# Designing a minibinder against UPF0235 protein MAMC_01972

A tryptophan on a helix of UPF0235 protein MAMC_01972, from Verrucomicrobiota, marks a site where nonpolar side chains lie among several arginines. The binder is a helical minibinder of 82 residues.

Target sequence: MKGKETKSTQPSRSHSNRLIVRVVPNARRTEIAGGGDGVVRVRLQAPATEGRANEELIRFLAEVFGTRRSRVVLVRGEKAREKCLEIREWQGNGESAEGYAVRWAERAAALRGGSR

Starting binder: PSARIRELMQQGIDEVEKNASGEAREELISLVEKMVEDPDETFSQIVEYLVSHDFPPEFAQELQVIMFLLRRQIAEEAAAAQ

The predicted pose of the binder on its target:
């Protein structure tokens, strides 16, 4: 069946270095929990209050993208569970920020022996 | 160090040996070996080294994933020993 909605064939200017994240605070471990449908799900070992979750998210994504924390900019959703972040000066080489993050998570899972 | 820590360290060293040469190889191997002594500071040094040098993105990502997992494993084993 070919009824599945395809992604846009004409990417907008806001997609390649931007990442939509849905956060779950108060987790035992900071990790990417899933992705691949326009949203990357991230568990955060941080409380939701006083900007702690946002600080942990920025720290974690800087590690994931191998860049400085100052290049990870929260564009939207400062007080929401769904947030938009921009990875400044990141060059995807044909890969979106979402695609990069999902691939990172797949490698992490494989190295832990948790892959199916 | 535990067997799991040794495995992750060896995976890091192997990745460096496959993808880096000369001074970069020696520096990165030294940093991987230092992870056991000071994992948080050494992880930051590895990330900064990778940012400061134009490594292929696939290598930079793979090494950084291995080091992330190594740092976490070290921290978890230290906490379990308390």
């Amino acid at each position: 069946m070919k009824g599945k909605e395809t992604k846009s064939t004409q990417p907008s200017r806001s997609h390649s270095n931007r990442l939509i994240v849905r956060v779950v605070p108060n987790a035992r471990r900071t990790e990417i929990a899933g992705g691949g449908d326009g949203v990357v799900r991230v568990r955060l070992q941080a409380p939701a209050t006083e900007g702690r979750a946002n600080e942990e998210l920025i720290r974690f994504l800087a590690e994931v993208f191998g860049t400085r924390r100052s290049r990870v900019v929260l564009v939207r959703g400062e007080k929401a569970r769904e947030k938009c972040l921009e990875i400044r000066e990141w060059q995807g080489n044909g890969e979106s920020a979402e695609g990069y993050a999902v691939r990172w998570a797949e490698r992490a899972a494989a190295l832990r022996g948790g892959s199916r | 160090p535990s067997a799991r820590i040794r495995e992750l360290m060896q995976q890091g060293i192997d990745e460096v040996e496959k993808n880096a040469s000369g001074e970069a190889r020696e520096e990165l191997i030294s940093l991987v070996e230092k992870m056991v002594e000071d994992p948080d500071e050494t992880f930051s040094q590895i990330v900064e080294y990778l940012v400061s040098h134009d490594f292929p993105p696939e290598f930079a990502q793979e090494l950084q994933v291995i080091m992330f997992l190594l740092r976490r494993q070290i921290a978890e084993e230290a906490a379990a020993a308390q």

All structures and binding changes here are computed predictions, not laboratory observations.

At the start, binder helix 4 lies across target W104 and its neighbours, while helix 3 meets target E63 and G66. Each trial makes replacements in the current lead, the best binder so far.

## The centre of helix 4 and its surroundings

Q: What does V65R do in trial 1?

A: Predicted affinity falls sharply. Binder V65, on helix 4, nestles among target W104, R107, A108 and L111, whereas the arginine variant cannot be placed reliably. A long, charged side chain probably suits neither this largely nonpolar space nor the positive charge of R107.

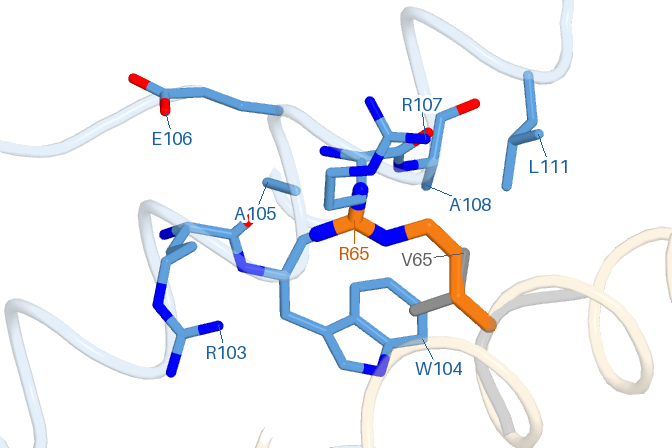
V65R laid onto the earlier design's pose, with the old side chain gray, the new one orange and target residues, including W104, R107 and L111, blue. Throughout, dashed lines are the polar contacts of just the one model drawn; some don't hold up in repeat predictions, and the text doesn't count them.

Q: How does E48Q fare in trial 2?

A: Predicted affinity is essentially unchanged, and the current lead stays. Glutamate and glutamine at this helix 3 position both only graze target R68, so the charge seems to matter little in this design.

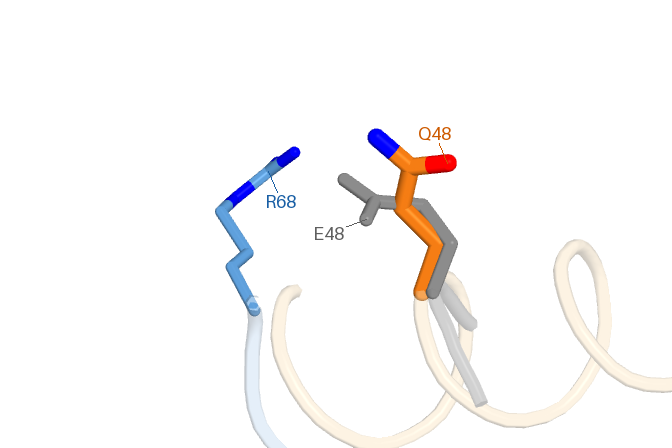
E48Q beside target R68.

Q: What follows from R4K+R72E in trial 3?

A: Predicted affinity rises greatly, and the pair enters the current lead. On helix 4, binder R72 hydrogen-bonds to the backbone of target T30 but sits near the like charges of target R29 and R112. E72 forms salt bridges with both arginines.

On helix 1, binder R4 only skims target R112, whereas K4 hydrogen-bonds to target S115 and the L111 backbone. Turning repulsion into attraction is a plausible reason for the gain, but the trial does not separate the replacements.

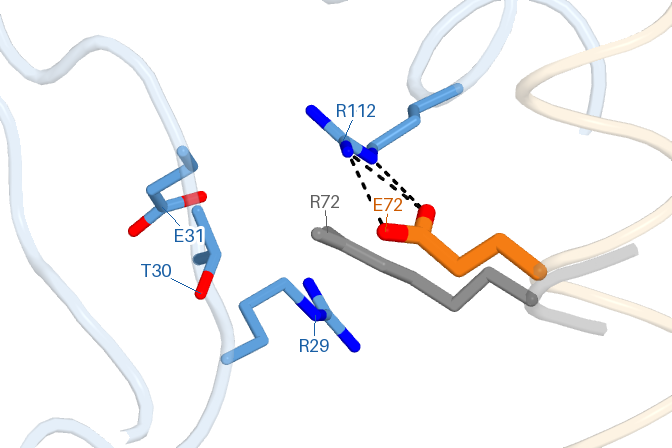
R72E with target R29, T30, E31 and R112.

## The flanks of the interface

Q: Trial 4 makes F43N+P57R. What happens?

A: The pair is predicted to impair binding. On helix 3, binder F43 rests against target E63, which the smaller asparagine hardly reaches. On helix 4, position 57 trades a faint contact with target N93 for packing against target W90. Either the lost aromatic surface or the lost rigidity of proline could be responsible.

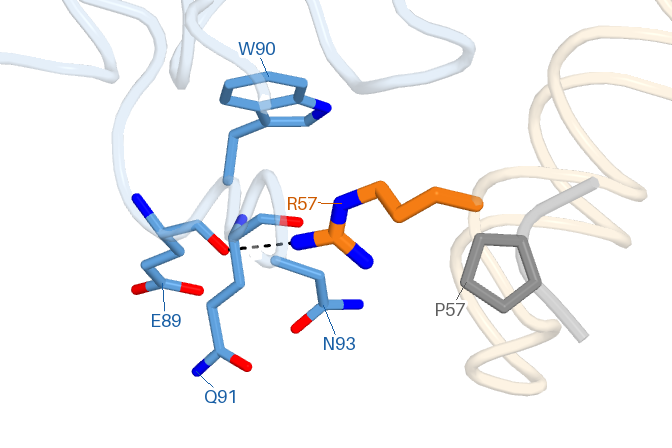
P57R near target W90 and N93.

Q: What is the effect of E7Y+Q11L in trial 5?

A: These helix 1 replacements are predicted to improve binding, and both are carried forward. Binder Y7 lies against target S115, which glutamate only brushes. Binder Q11 grazes target R107 and L111, and L11 grazes just the latter. Added nonpolar surface may help, though this trial alone cannot say at which position.

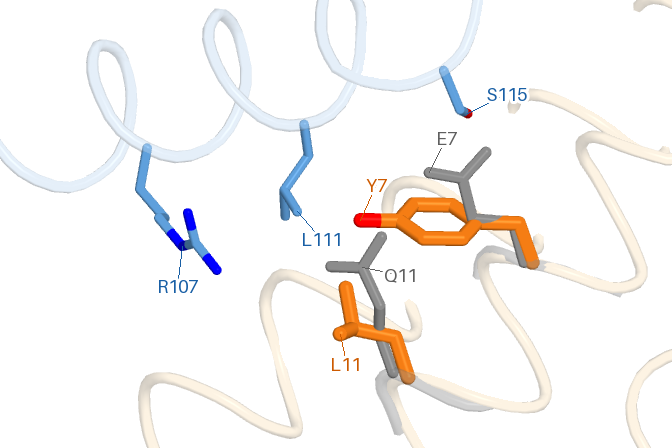
E7Y+Q11L with target R107, L111 and S115.

Q: Where does K4N+L11A take the design in trial 6?

A: Predicted affinity falls steeply. In the current lead, binder K4 hydrogen-bonds to the backbone of target R112 and leans on target S115, while N4 keeps only a faint touch on S115. Binder A11 loses leucine's light contact with target L111. Shortening both side chains may loosen the hold of helix 1, with the share of each unknown.

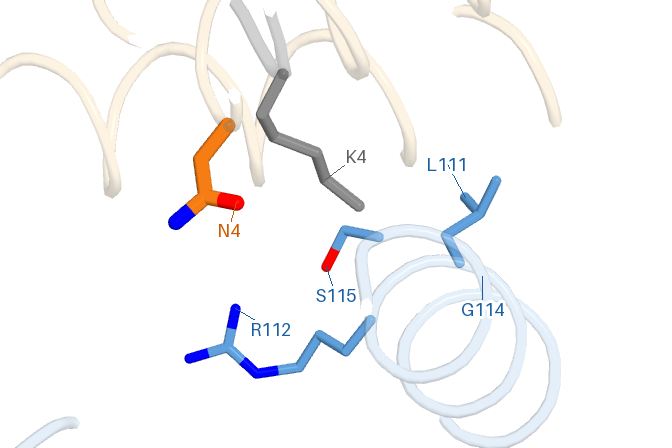
K4N beside target L111, R112, G114 and S115.

## The nonpolar patch and its charged border

Q: What comes of V65A in trial 7?

A: It is predicted to impair binding severely. Valine's packing against target W104, R107, A108 and L111 gives way to a complex with no dependable arrangement. Alanine probably underfills the space. Taken with V65R, this suggests a need for a nonpolar side chain of moderate size.

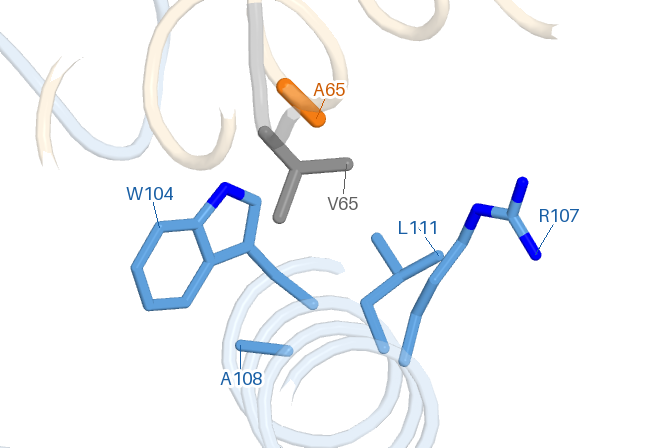
V65A among target W104, R107, A108 and L111.

Q: How does the design respond to V47S+F68S in trial 8?

A: There is a large fall in predicted affinity. Binder position 47 meets target G66 with either side chain. On helix 4, F68 covers target F60, E63 and W104, while S68 hydrogen-bonds to E63 and still meets W104 but loses F60.

Binder Q64 also loses its hydrogen bonds to target W104 and the E63 backbone, although binder Q61 gains packing against target R103. Removing the ring may unsettle the central patch, but V47S could contribute too.

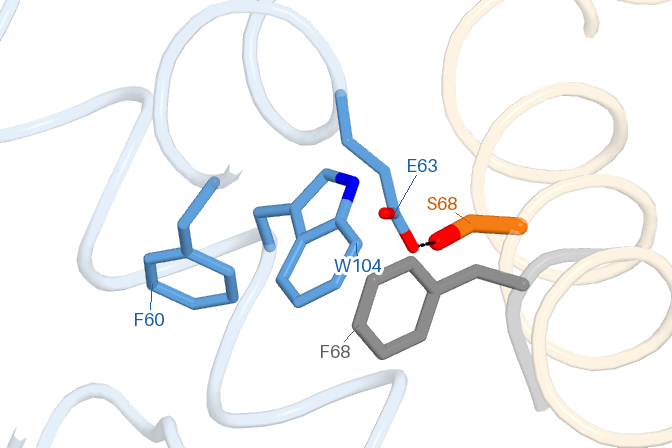
F68S with target F60, E63 and W104.

Q: Trial 9 makes E62F. What is the result?

A: Predicted affinity falls. Binder E62, on helix 4, forms a salt bridge with target R107, whereas phenylalanine lies against target R107 and L111. The added packing apparently does not repay the lost charge pairing.

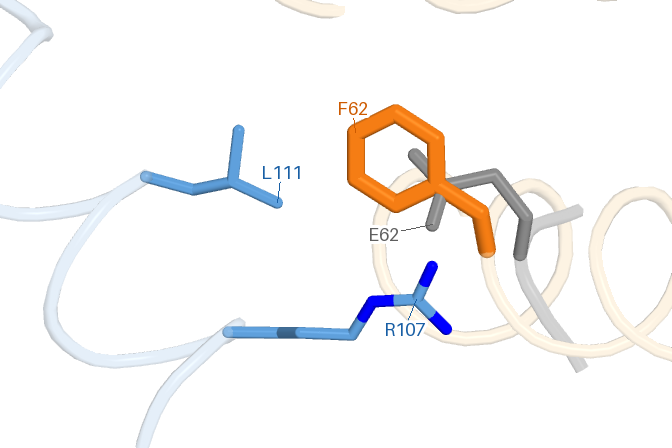
E62F beside target R107 and L111.

Q: What does Y7T+R71Y do in trial 10?

A: Predicted affinity falls a long way. In the current lead, binder Y7 rests on target S115, and binder R71, on helix 4, forms a salt bridge with target E63 despite the nearby positive charge of target R59. The variant's placement is too uncertain to assign contacts. Losing the salt bridge is a plausible cause, though R71Y is not tested alone.

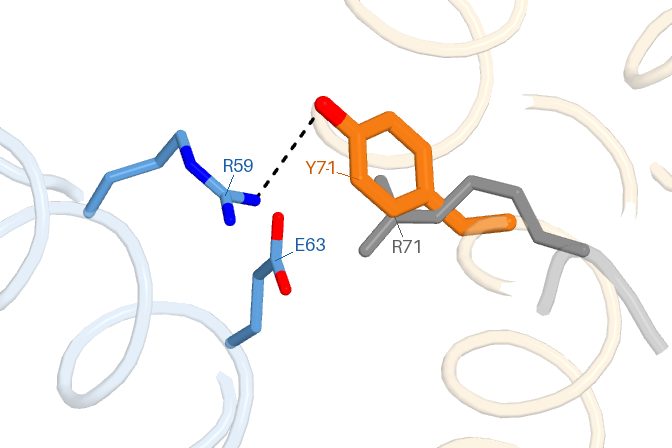
R71Y near target R59 and E63.

Q: How does E72Y fare in trial 11?

A: This replacement is predicted to impair binding greatly. Binder E72 forms a salt bridge with target R112, while tyrosine instead lies along target R29 and hydrogen-bonds to it. Since the designs with arginine or tyrosine here both trail those with glutamate, this corner probably favors negative charge.

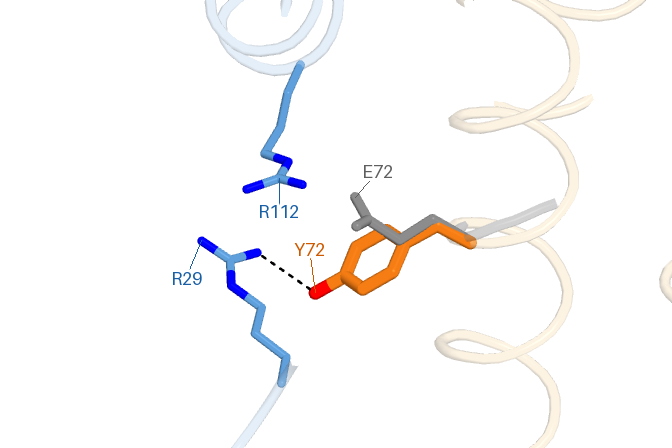
E72Y with target R29 and R112.

Q: What follows from L69V in trial 12?

A: Predicted affinity rises, and V69 joins the current lead. Both side chains at this helix 4 position contact target A108, L111 and R112, but with valine, binder I66 also settles against target L111. The smaller residue may let the helix seat more snugly.

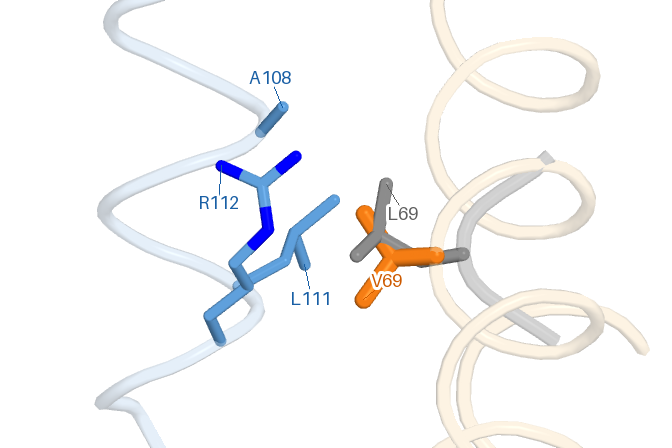
L69V against target A108, L111 and R112.

## The target's tail and the E63 region

Q: What happens with Y7E in trial 13?

A: Predicted affinity holds about level, so the current lead keeps Y7. Tyrosine's packing on target S115 becomes glancing contact with target G114, S115 and R116. Because restoring the starting glutamate changes so little, Q11L probably supplies the gain in trial 5, although its sparse contacts do not explain why.

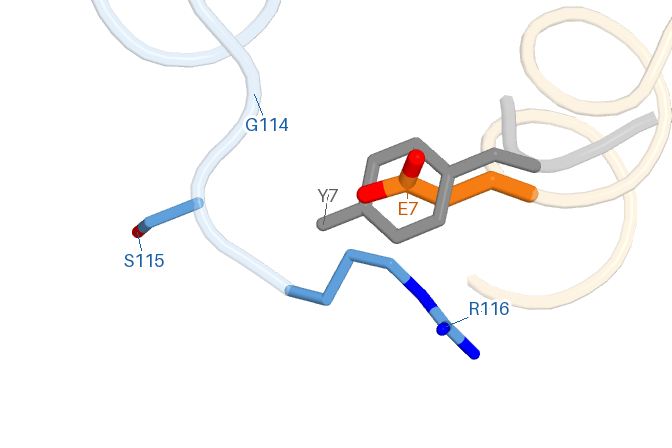
Y7E near target G114, S115 and R116.

Q: What is the effect of F68V in trial 14?

A: It is predicted to impair binding. Binder F68 spans target F60, E63 and W104, while valine reaches only W104. Nonpolar character alone seems insufficient, and a need for the ring's reach would also fit the serine variant.

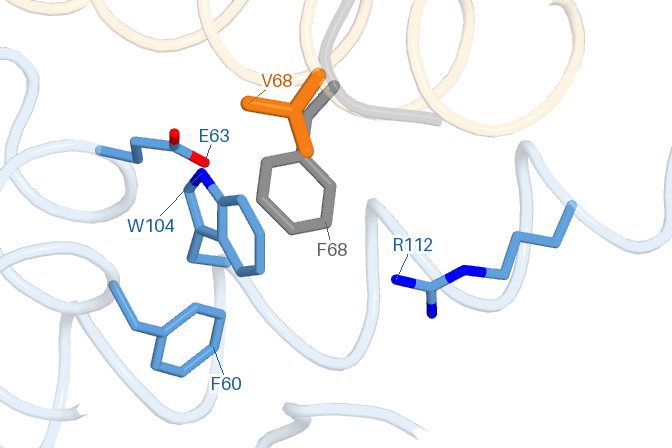
F68V with target F60, E63, W104 and R112.

Q: Trial 15 makes F43Y+V51D. How does it turn out?

A: Predicted affinity falls with this helix 3 pair. Binder Y43 scarcely meets target E63, against which phenylalanine rests. Binder V51 skims target G66, T67 and R68, but aspartate finds no lasting contact, even with the arginine. Added polarity at either position may weaken this flank.

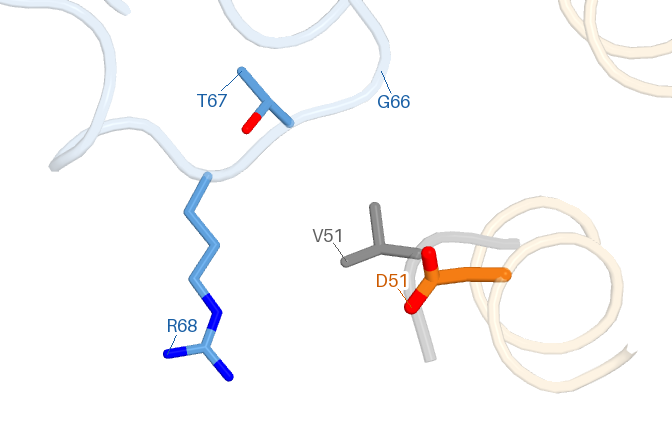
V51D near target G66, T67 and R68.

Q: What comes of E62Q+Q64H in trial 16?

A: Predicted affinity falls sharply. Binder Q62 only brushes target R107, so the salt bridge is gone. Binder H64 keeps the hydrogen bond to the backbone of target E63 and contacts target V64, but loses glutamine's bond to target W104.

Elsewhere, binder E58 gains salt bridges with target R103 and R107, while binder V47 loses its packing on target G66 and binder E48 loses the salt bridge it makes with target R68 in the current lead. The new pairings apparently cannot offset the losses, and neither replacement can be singled out.

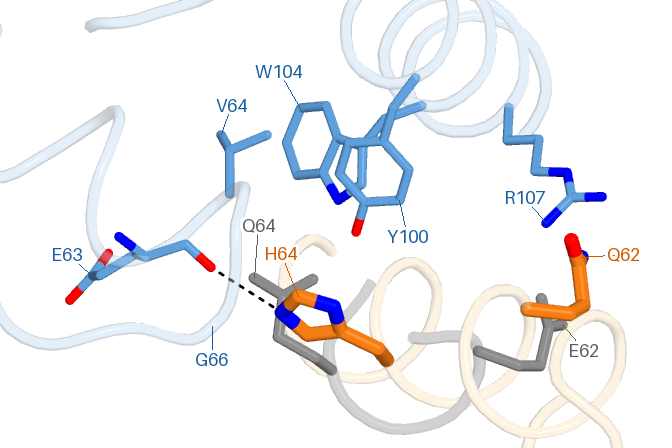
E62Q+Q64H with target E63, V64, W104 and R107.

## The whole interface

The best design overall comes from trial 12. It carries R4K+E7Y+Q11L+L69V+R72E, has a confidently modelled interface and stands far above the start in predicted affinity.

Final binder: PSAKIRYLMQLGIDEVEKNASGEAREELISLVEKMVEDPDETFSQIVEYLVSHDFPPEFAQELQVIMFVLREQIAEEAAAAQ

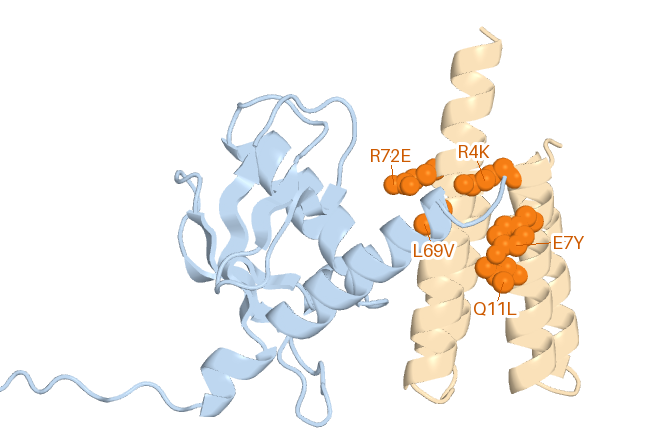
The final complex, with the target pale blue, the binder pale orange and side chains that differ from the start as orange spheres.

The predictions favor an interface carried by binder helix 4, with nonpolar side chains sized to the patch around target W104. That means valine at 65, the broad ring of phenylalanine at 68, and valine rather than leucine at 69.

Around this core they favor complementary charges: binder E62 for target R107, binder E72 for target R112 and, less certainly, binder R71 for target E63. Paired replacements also give tentative support to binder K4, L11, F43 and the hydrogen-bonding Q64. Position 7 accepts tyrosine or glutamate, and position 48 tolerates glutamine in the starting design.

The predictions argue against arginine or alanine at binder position 65, a small side chain at 68, positive charge at 72, and trading the salt bridges of helix 4 for aromatic packing.